Interviewer: The target is a bacterial histidine kinase.

Target sequence: MALSETVRLSELLRKMLSFSRPDEEERHPTDINTILDEILLLHEKQLREHSIRVSSSFAEGLEKVYASKNHLRQVFLNIISNARDAMPEGGTLTVKTNGGKDNVQIQISDTGIGIREENLDKIFDAFFTTKNGRKDAGLGLSVCYGFVKDHGGDIKVESKVGSGTTFTIILPVFIPSI

Starting antibody Fv, numbered sequentially along each chain: VH: QVQLQQSDAELVKPGASVKISCKASGYEFDDGLFHWVKQKPEQGLEWIGYIFLEDGETKYNEKFKGKATLTADKSSSTAYMQLNSLTSEDSAVYFCKMAQGSYWGQGTTLTVSS VL: DIVMTQSQKFMSTSLGNRVSVTCKASQNIDYRLAWFQQKPGQSPKTLIYSASTRLSGVPDRFTGSGSGTDFTLTINNVQSEDLAEYFCQQTYSSPRTFGGGTKLEIK

In silico complex, binder last:
Amino acid sequence: MALSETVRLSELLRKMLSFSRPDEEERHPTDINTILDEILLLHEKQLREHSIRVSSSFAEGLEKVYASKNHLRQVFLNIISNARDAMPEGGTLTVKTNGGKDNVQIQISDTGIGIREENLDKIFDAFFTTKNGRKDAGLGLSVCYGFVKDHGGDIKVESKVGSGTTFTIILPVFIPSI
Amino acid sequence: QVQLQQSDAELVKPGASVKISCKASGYEFDDGLFHWVKQKPEQGLEWIGYIFLEDGETKYNEKFKGKATLTADKSSSTAYMQLNSLTSEDSAVYFCKMAQGSYWGQGTTLTVSS
Amino acid sequence: DIVMTQSQKFMSTSLGNRVSVTCKASQNIDYRLAWFQQKPGQSPKTLIYSASTRLSGVPDRFTGSGSGTDFTLTINNVQSEDLAEYFCQQTYSSPRTFGGGTKLEIK
């Protein structure tokens, strides 16, 4: 039978760490929409098999961010994986990008079970998880938080039990000096 | 608070059709995914299928194809299940369940009797 | 179709005890299992999804464990309101099949 989704995500992350090109670890002017398109294309069939519909709305002319492609890919994959796990009975994954004055905003929303209010302050803590914790360890969101902060950005969560969860990632636009 | 209100119990004769409704309230319905479940006494639960409210996309348990037809009315936030060519084997309690938050309706008892 | 087996149809226990309800899948379903509680005359209520994750409002005394083919719902410190039938359901593939149920009685 097919491997578990948890094992599959772990294998993807391991592959990215083991076989990543050195230039993808370095920061470059990066198109967020392109990264998101690649991720959604690779995973759309698997999401559909879990009764998850994908809806996307990407801003045209979105400013680039100065980022590690590998780190941003890992951030988005971890958040999408959490959204999938929050929709065990199916639902809708929504991915939006928008430009702000001096930033790019990425919203990843699910129609899942939501996060209990008591856990909202903890979801970025190392080793926190509600998924039994063993092979997945709960490091995904803490690593995401670290990557986003290292890029000068912010990551926020809004959630209501029974309504779903929205992660908002805010990254500063790349401003070519001189 | 999300609530699912199902239509009243039905007593019908063999060969008839029935349409069971499930009305959602307490959240925005455009994104709703509704599951339908059959429960016969002493035989447990069977998954019938689901419907997305937004565009009416469905998936059925093969056992229920031709027996059940799922539809939805986005404007009234209501999912429907029609059961056709009823026999005594269709006598059961039928539940709707919304995937978001895993909320269950109160159930609709169908009795097929001559 | 994936067959879900709950080998114990009936269980009896006393207040304060711990009980374990088991569920076995006919093939590997990873962690894609939910547990439901149905009290007499009521609709089912979802307790646990993804094998071990409690829904909001479910008491901590309910715990789920297992992966692959063997799953367990454990009820610690059993209370009188835990009188119910407990069902597992696999959410791995269509059709999303249920176990036959386990009725818990409280002496």

Designer: Every structure and binding change here is computed, not measured.

Interviewer: What does light Tyr49Asp do?

Designer: It is predicted to impair binding. This framework tyrosine rests against target Pro88 and Ile113. Aspartate keeps only Pro88, and heavy Gln100 loses target Thr111. A short, charged side chain probably covers this nonpolar patch poorly.

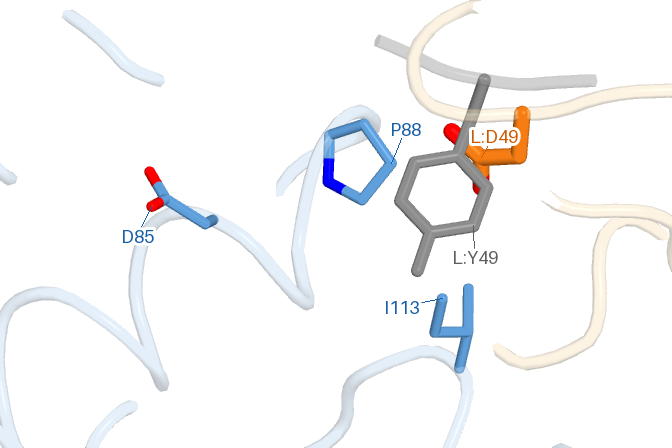
Light Tyr49Asp, old side chain gray and new orange, with target Pro88 and Ile113 in blue. In every panel, a dashed line is a polar contact in that particular model; the discussion ignores those that don't recur across predictions.

Interviewer: And heavy Phe52Gln with heavy Lys97Asn?

Designer: Predicted affinity is far lower. In the reference, still the starting design, Phe52 in CDR-H2 lies against target Arg53 and Gly91, while Lys97 in CDR-H3 forms a salt bridge with target Glu89. The variant cannot be placed reliably, so its contacts are unknown.

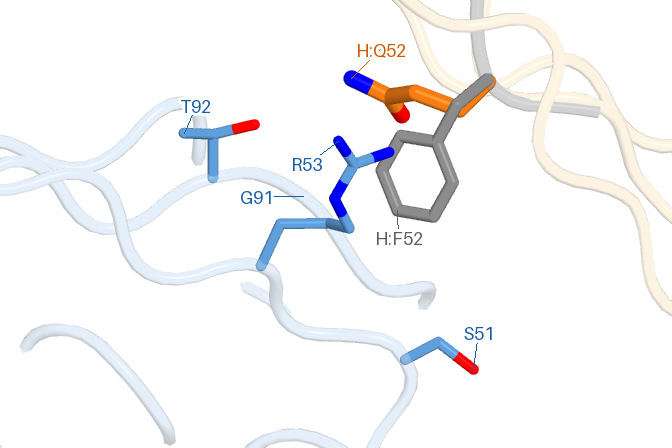
Heavy Phe52Gln, overlaid on the earlier pose, near target Arg53 and Gly91.

Interviewer: What about heavy Gly101Arg with light Ser50Trp?

Designer: That is a poorer predicted binder. The small originals only graze the target. Arginine in CDR-H3 hydrogen-bonds to the target Gly162 backbone, and tryptophan in CDR-L2 to that of target Asp85, also covering Pro88. These added contacts don't explain the decline.

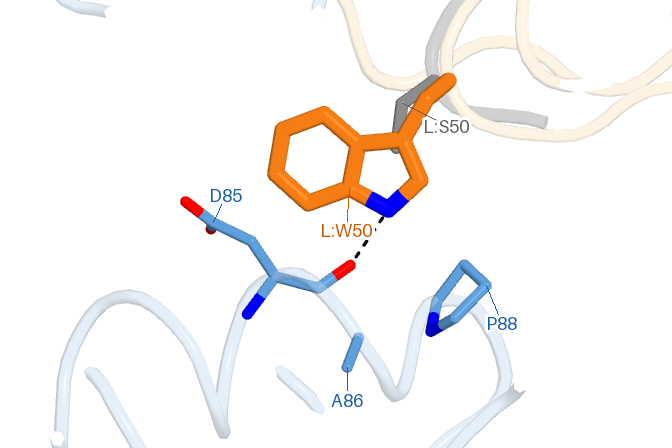
Light Ser50Trp near target Asp85 and Pro88.

Interviewer: How do heavy His35Arg and heavy Glu57Leu fare?

Designer: Together they lower predicted affinity. Arginine in CDR-H1 keeps histidine's bond to the target Glu89 backbone and adds target Ser51, which light Arg96 loses. Leucine in CDR-H2 gives up salt bridges to target Arg48 and Arg53. Either replacement could be responsible.

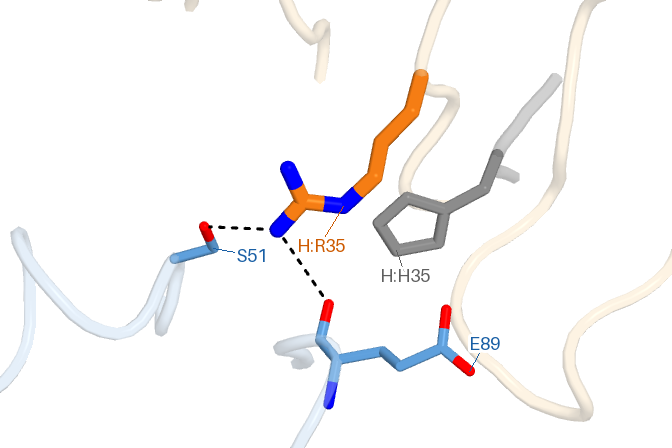
Heavy His35Arg near target Ser51 and Glu89.

Interviewer: And light Arg96Val?

Designer: Predicted binding is about the same, so the reference stays. CDR-L3 loses arginine's contacts with target Ser51 and Glu89, and valine makes no lasting ones. Light Thr91 gains a hydrogen bond to the target Pro88 backbone, perhaps compensating.

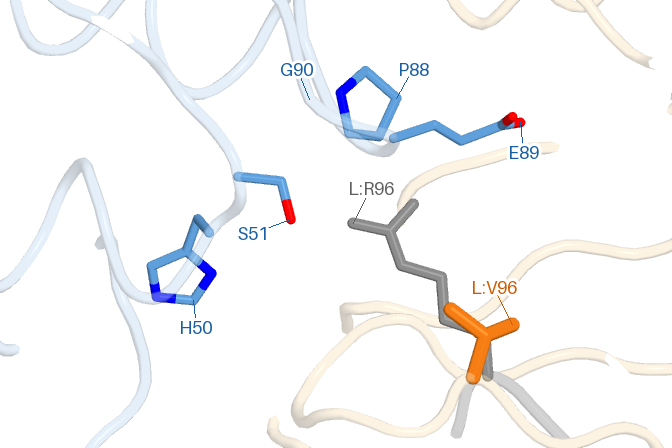
Light Arg96Val near target Ser51, Pro88 and Glu89.

Interviewer: What does heavy Phe52Glu do?

Designer: It gives a far poorer predicted binder, with no dependable placement. Although glutamate could in principle pair with target Arg53, the ring's broad contact with Arg53 and Gly91 seems to matter more than complementary charge.

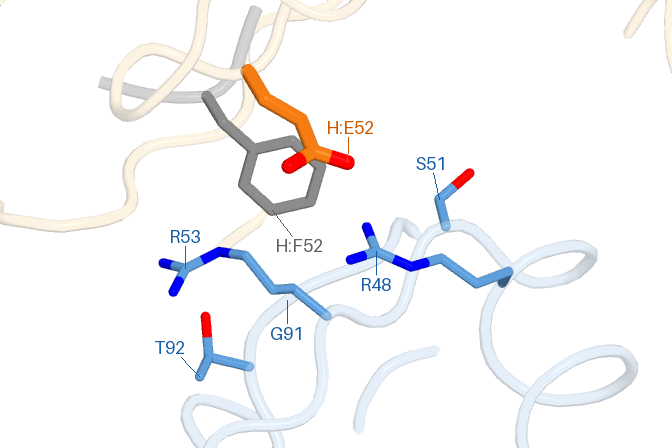
Heavy Phe52Glu near target Arg53 and Gly91.

Interviewer: What about light Tyr92Glu with light Ser93Arg?

Designer: The pair is predicted to improve binding and enters the reference. Neither original CDR-L3 residue holds the target steadily. Glu92 hydrogen-bonds to target His50 through both backbone and side chain, while Arg93 brushes target Glu49. The His50 bonds are a plausible cause, though the trial doesn't isolate them.

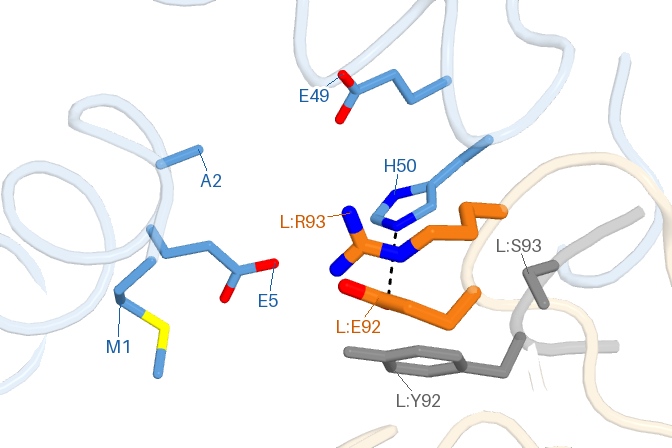
Light Tyr92Glu and Ser93Arg near target Glu49 and His50.

Interviewer: And heavy Asp31Glu with heavy Phe52Leu?

Designer: Predicted affinity is lower. Position 31 in CDR-H1 stays at the fringe. Leucine keeps target Arg53 but loses Gly91, while heavy Glu54 gains a salt bridge to Arg53. That fits a preference for the ring, without proving it.

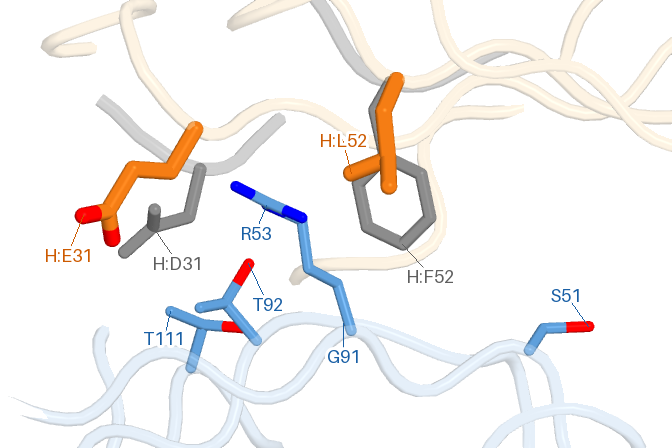
Heavy Phe52Leu and Asp31Glu near target Arg53, Gly91 and Thr92.

Interviewer: How do heavy Glu57Asp and light Ser94Leu fare?

Designer: They make a better predicted binder, the new reference. The shorter aspartate loses the bridges to target Arg48 and Arg53. Leucine in CDR-L3, unlike serine, settles against target Glu49 and bonds to it through its own backbone. Light Arg96 trades target Glu89 for contacts with Glu49 and His50. Gains along that helix may outweigh the lost bridges.

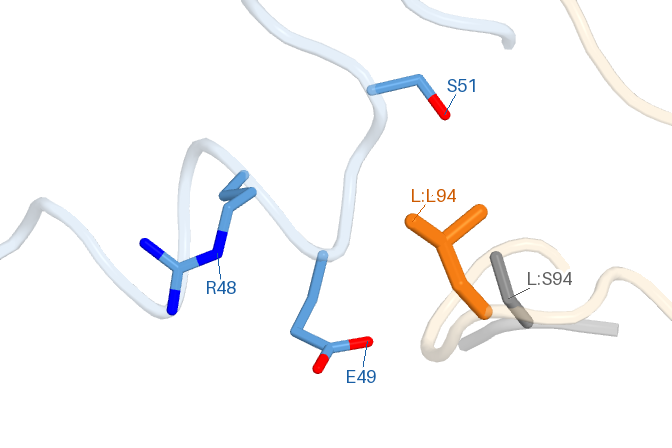
Light Ser94Leu near target Arg48, Glu49 and Ser51.

Interviewer: What about heavy Gln100Tyr with light Arg32Leu?

Designer: They are predicted to impair binding severely. Tyrosine in CDR-H3 loosens glutamine's contact with target Thr111. Leucine in CDR-L1 keeps target His50 and removes a positive charge near target Arg84, but light Glu92 loses a bond to His50 and light Leu94 its packing against Glu49. New contacts elsewhere evidently don't compensate, and neither replacement can be singled out.

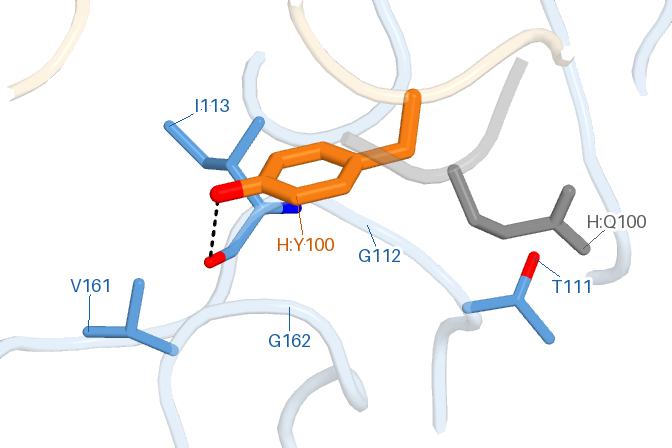
Heavy Gln100Tyr near target Thr111 and Gly162.

Interviewer: And light Leu55Tyr?

Designer: Predicted affinity is higher, and this becomes the reference. Leucine in CDR-L2 has no stable target contact, whereas tyrosine just reaches target Pro88 and Glu89. It may fill space beside that loop, but such faint contact explains little.

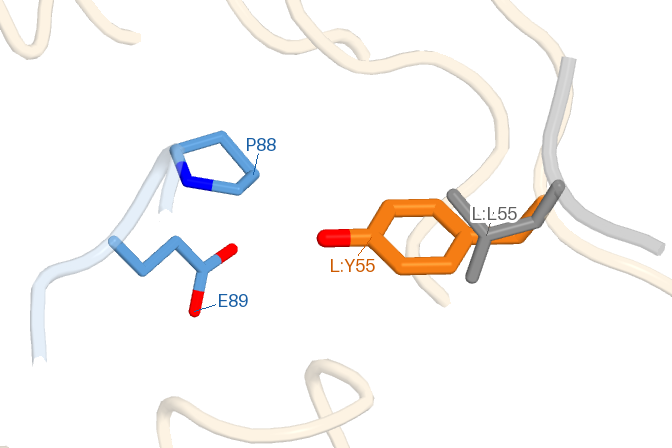
Light Leu55Tyr near target Pro88 and Glu89.

Interviewer: What do heavy Phe29Tyr and light Tyr31Trp do?

Designer: They leave predicted binding essentially unchanged and aren't kept. Tyrosine in CDR-H1 sits more firmly against target Gly162, and tryptophan in CDR-L1 leans on target Arg134 as its predecessor does. Both sites seem to tolerate another aromatic.

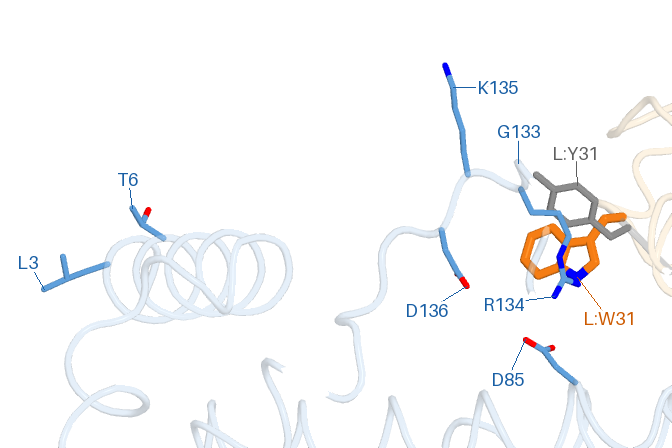
Light Tyr31Trp near target Asp85 and Arg134.

Interviewer: How about light Leu94Tyr?

Designer: It is a poorer predicted binder. Tyrosine engages target Ser51 instead of Glu49, and the pose shifts. Heavy Phe29 and Tyr103 gain contacts, but heavy Phe52 loses target Gly91, and light Arg32 and Glu92 lose interactions with target His50. The ring may be too bulky for the earlier arrangement.

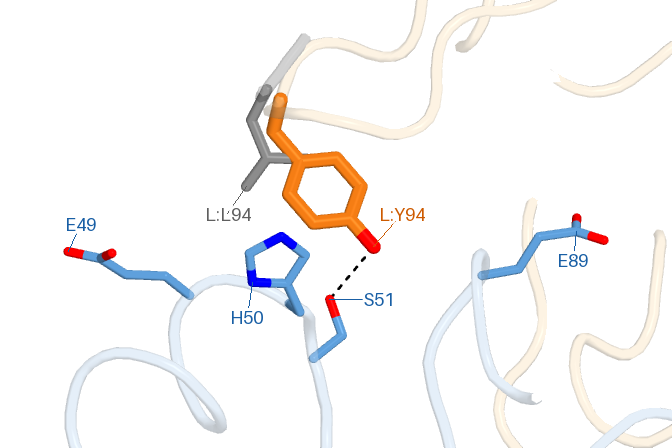
Light Leu94Tyr, with the old binder overlaid on the new pose, near target Glu49, His50 and Ser51.

Interviewer: And heavy Glu28Asp with light Arg93Ser?

Designer: Predicted affinity holds about level, so the reference stands. Aspartate in CDR-H1 keeps the salt bridge to target Lys160 and adds a bond to Ser163, while light Ser52 loses its bond to target Asn132. Serine, like arginine, only skims target Glu49, suggesting light Arg93 contributes little.

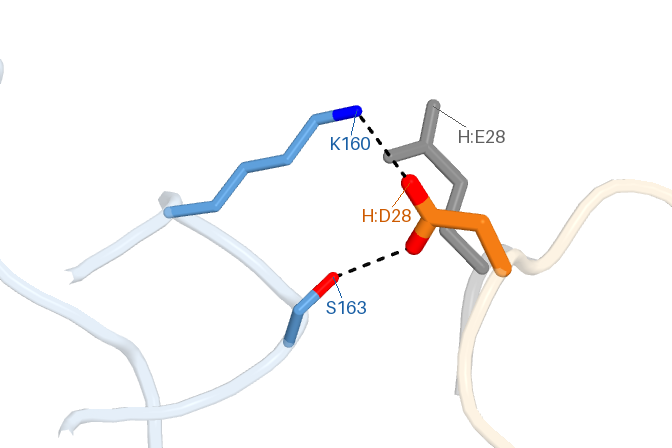
Heavy Glu28Asp near target Lys160 and Ser163.

Interviewer: What about light Ser52Asn with light Thr91Ser?

Designer: Predicted binding scarcely moves, and neither is kept. Asparagine in CDR-L2 loses the bond to the target Asn132 backbone, while serine in CDR-L3 preserves threonine's to target Pro88. Light Arg93 gains packing against target Glu49, and light Arg32 loses a salt bridge to target Asp85.

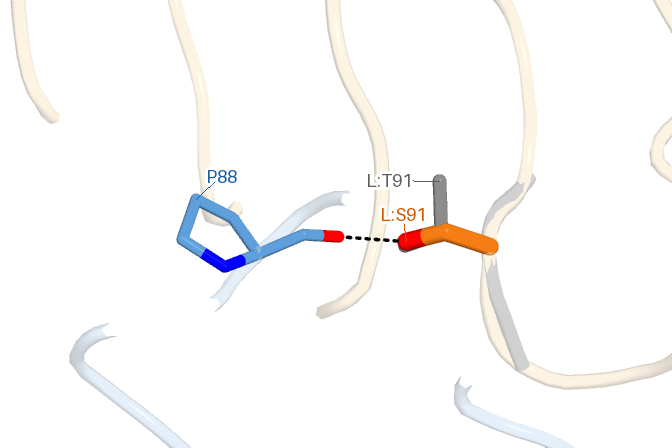
Light Thr91Ser near target Pro88.

Interviewer: And heavy Tyr50Asn?

Designer: It is a comparable predicted binder, leaving the reference unchanged. In CDR-H2, ring contact with target Ser51 gives way to a hydrogen bond, apparently an even trade.

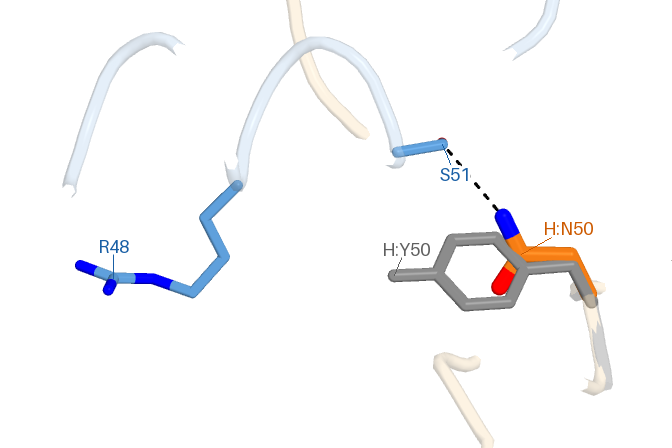
Heavy Tyr50Asn near target Arg48 and Ser51.

Interviewer: Which design is best overall?

Designer: The one carrying heavy Glu57Asp and light Leu55Tyr, Tyr92Glu, Ser93Arg and Ser94Leu. It is a far better predicted binder than the start, with a confidently modelled interface.

Final sequence: VH: QVQLQQSDAELVKPGASVKISCKASGYEFDDGLFHWVKQKPEQGLEWIGYIFLEDGDTKYNEKFKGKATLTADKSSSTAYMQLNSLTSEDSAVYFCKMAQGSYWGQGTTLTVSS VL: DIVMTQSQKFMSTSLGNRVSVTCKASQNIDYRLAWFQQKPGQSPKTLIYSASTRYSGVPDRFTGSGSGTDFTLTINNVQSEDLAEYFCQQTERLPRTFGGGTKLEIK

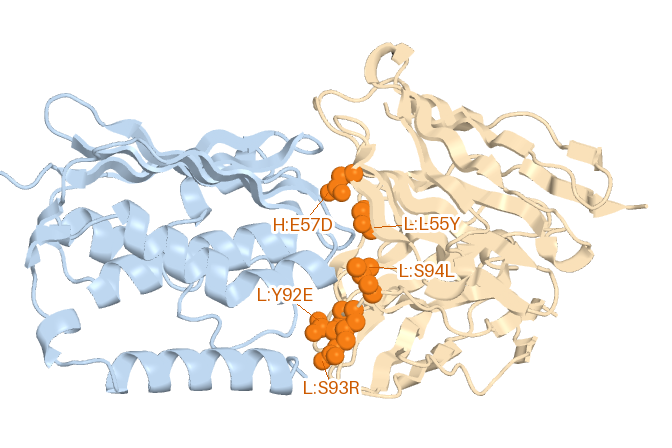
The final complex, target pale blue and binder pale orange, with side chains that differ from the start as orange spheres.

Interviewer: What does this target want from a binder?

Designer: The predictions favor enclosing the target loop from Pro88 to Gly91. Heavy His35, Lys97 and Ser102 offer Glu89 hydrogen bonds and a positive charge. Aromatic rings flank the loop, light Tyr49 over target Pro88 and Ile113, and heavy Phe52 over target Arg53 and Gly91, with tyrosine also preferred at light 55.

They also favor holding the target helix at Glu49 and His50, with a hydrogen-bonding glutamate at light 92 and a medium-sized nonpolar leucine at light 94, though each arrives alongside another replacement. Heavy 50 accepts either a ring or a small amide.

They disfavor acids in place of heavy Phe52 or light Tyr49, a bulky ring at light 94, and heavy Gln100Tyr combined with light Arg32Leu. Extra contacts alone don't guarantee higher predicted affinity, especially when existing ones on the loop or helix are lost.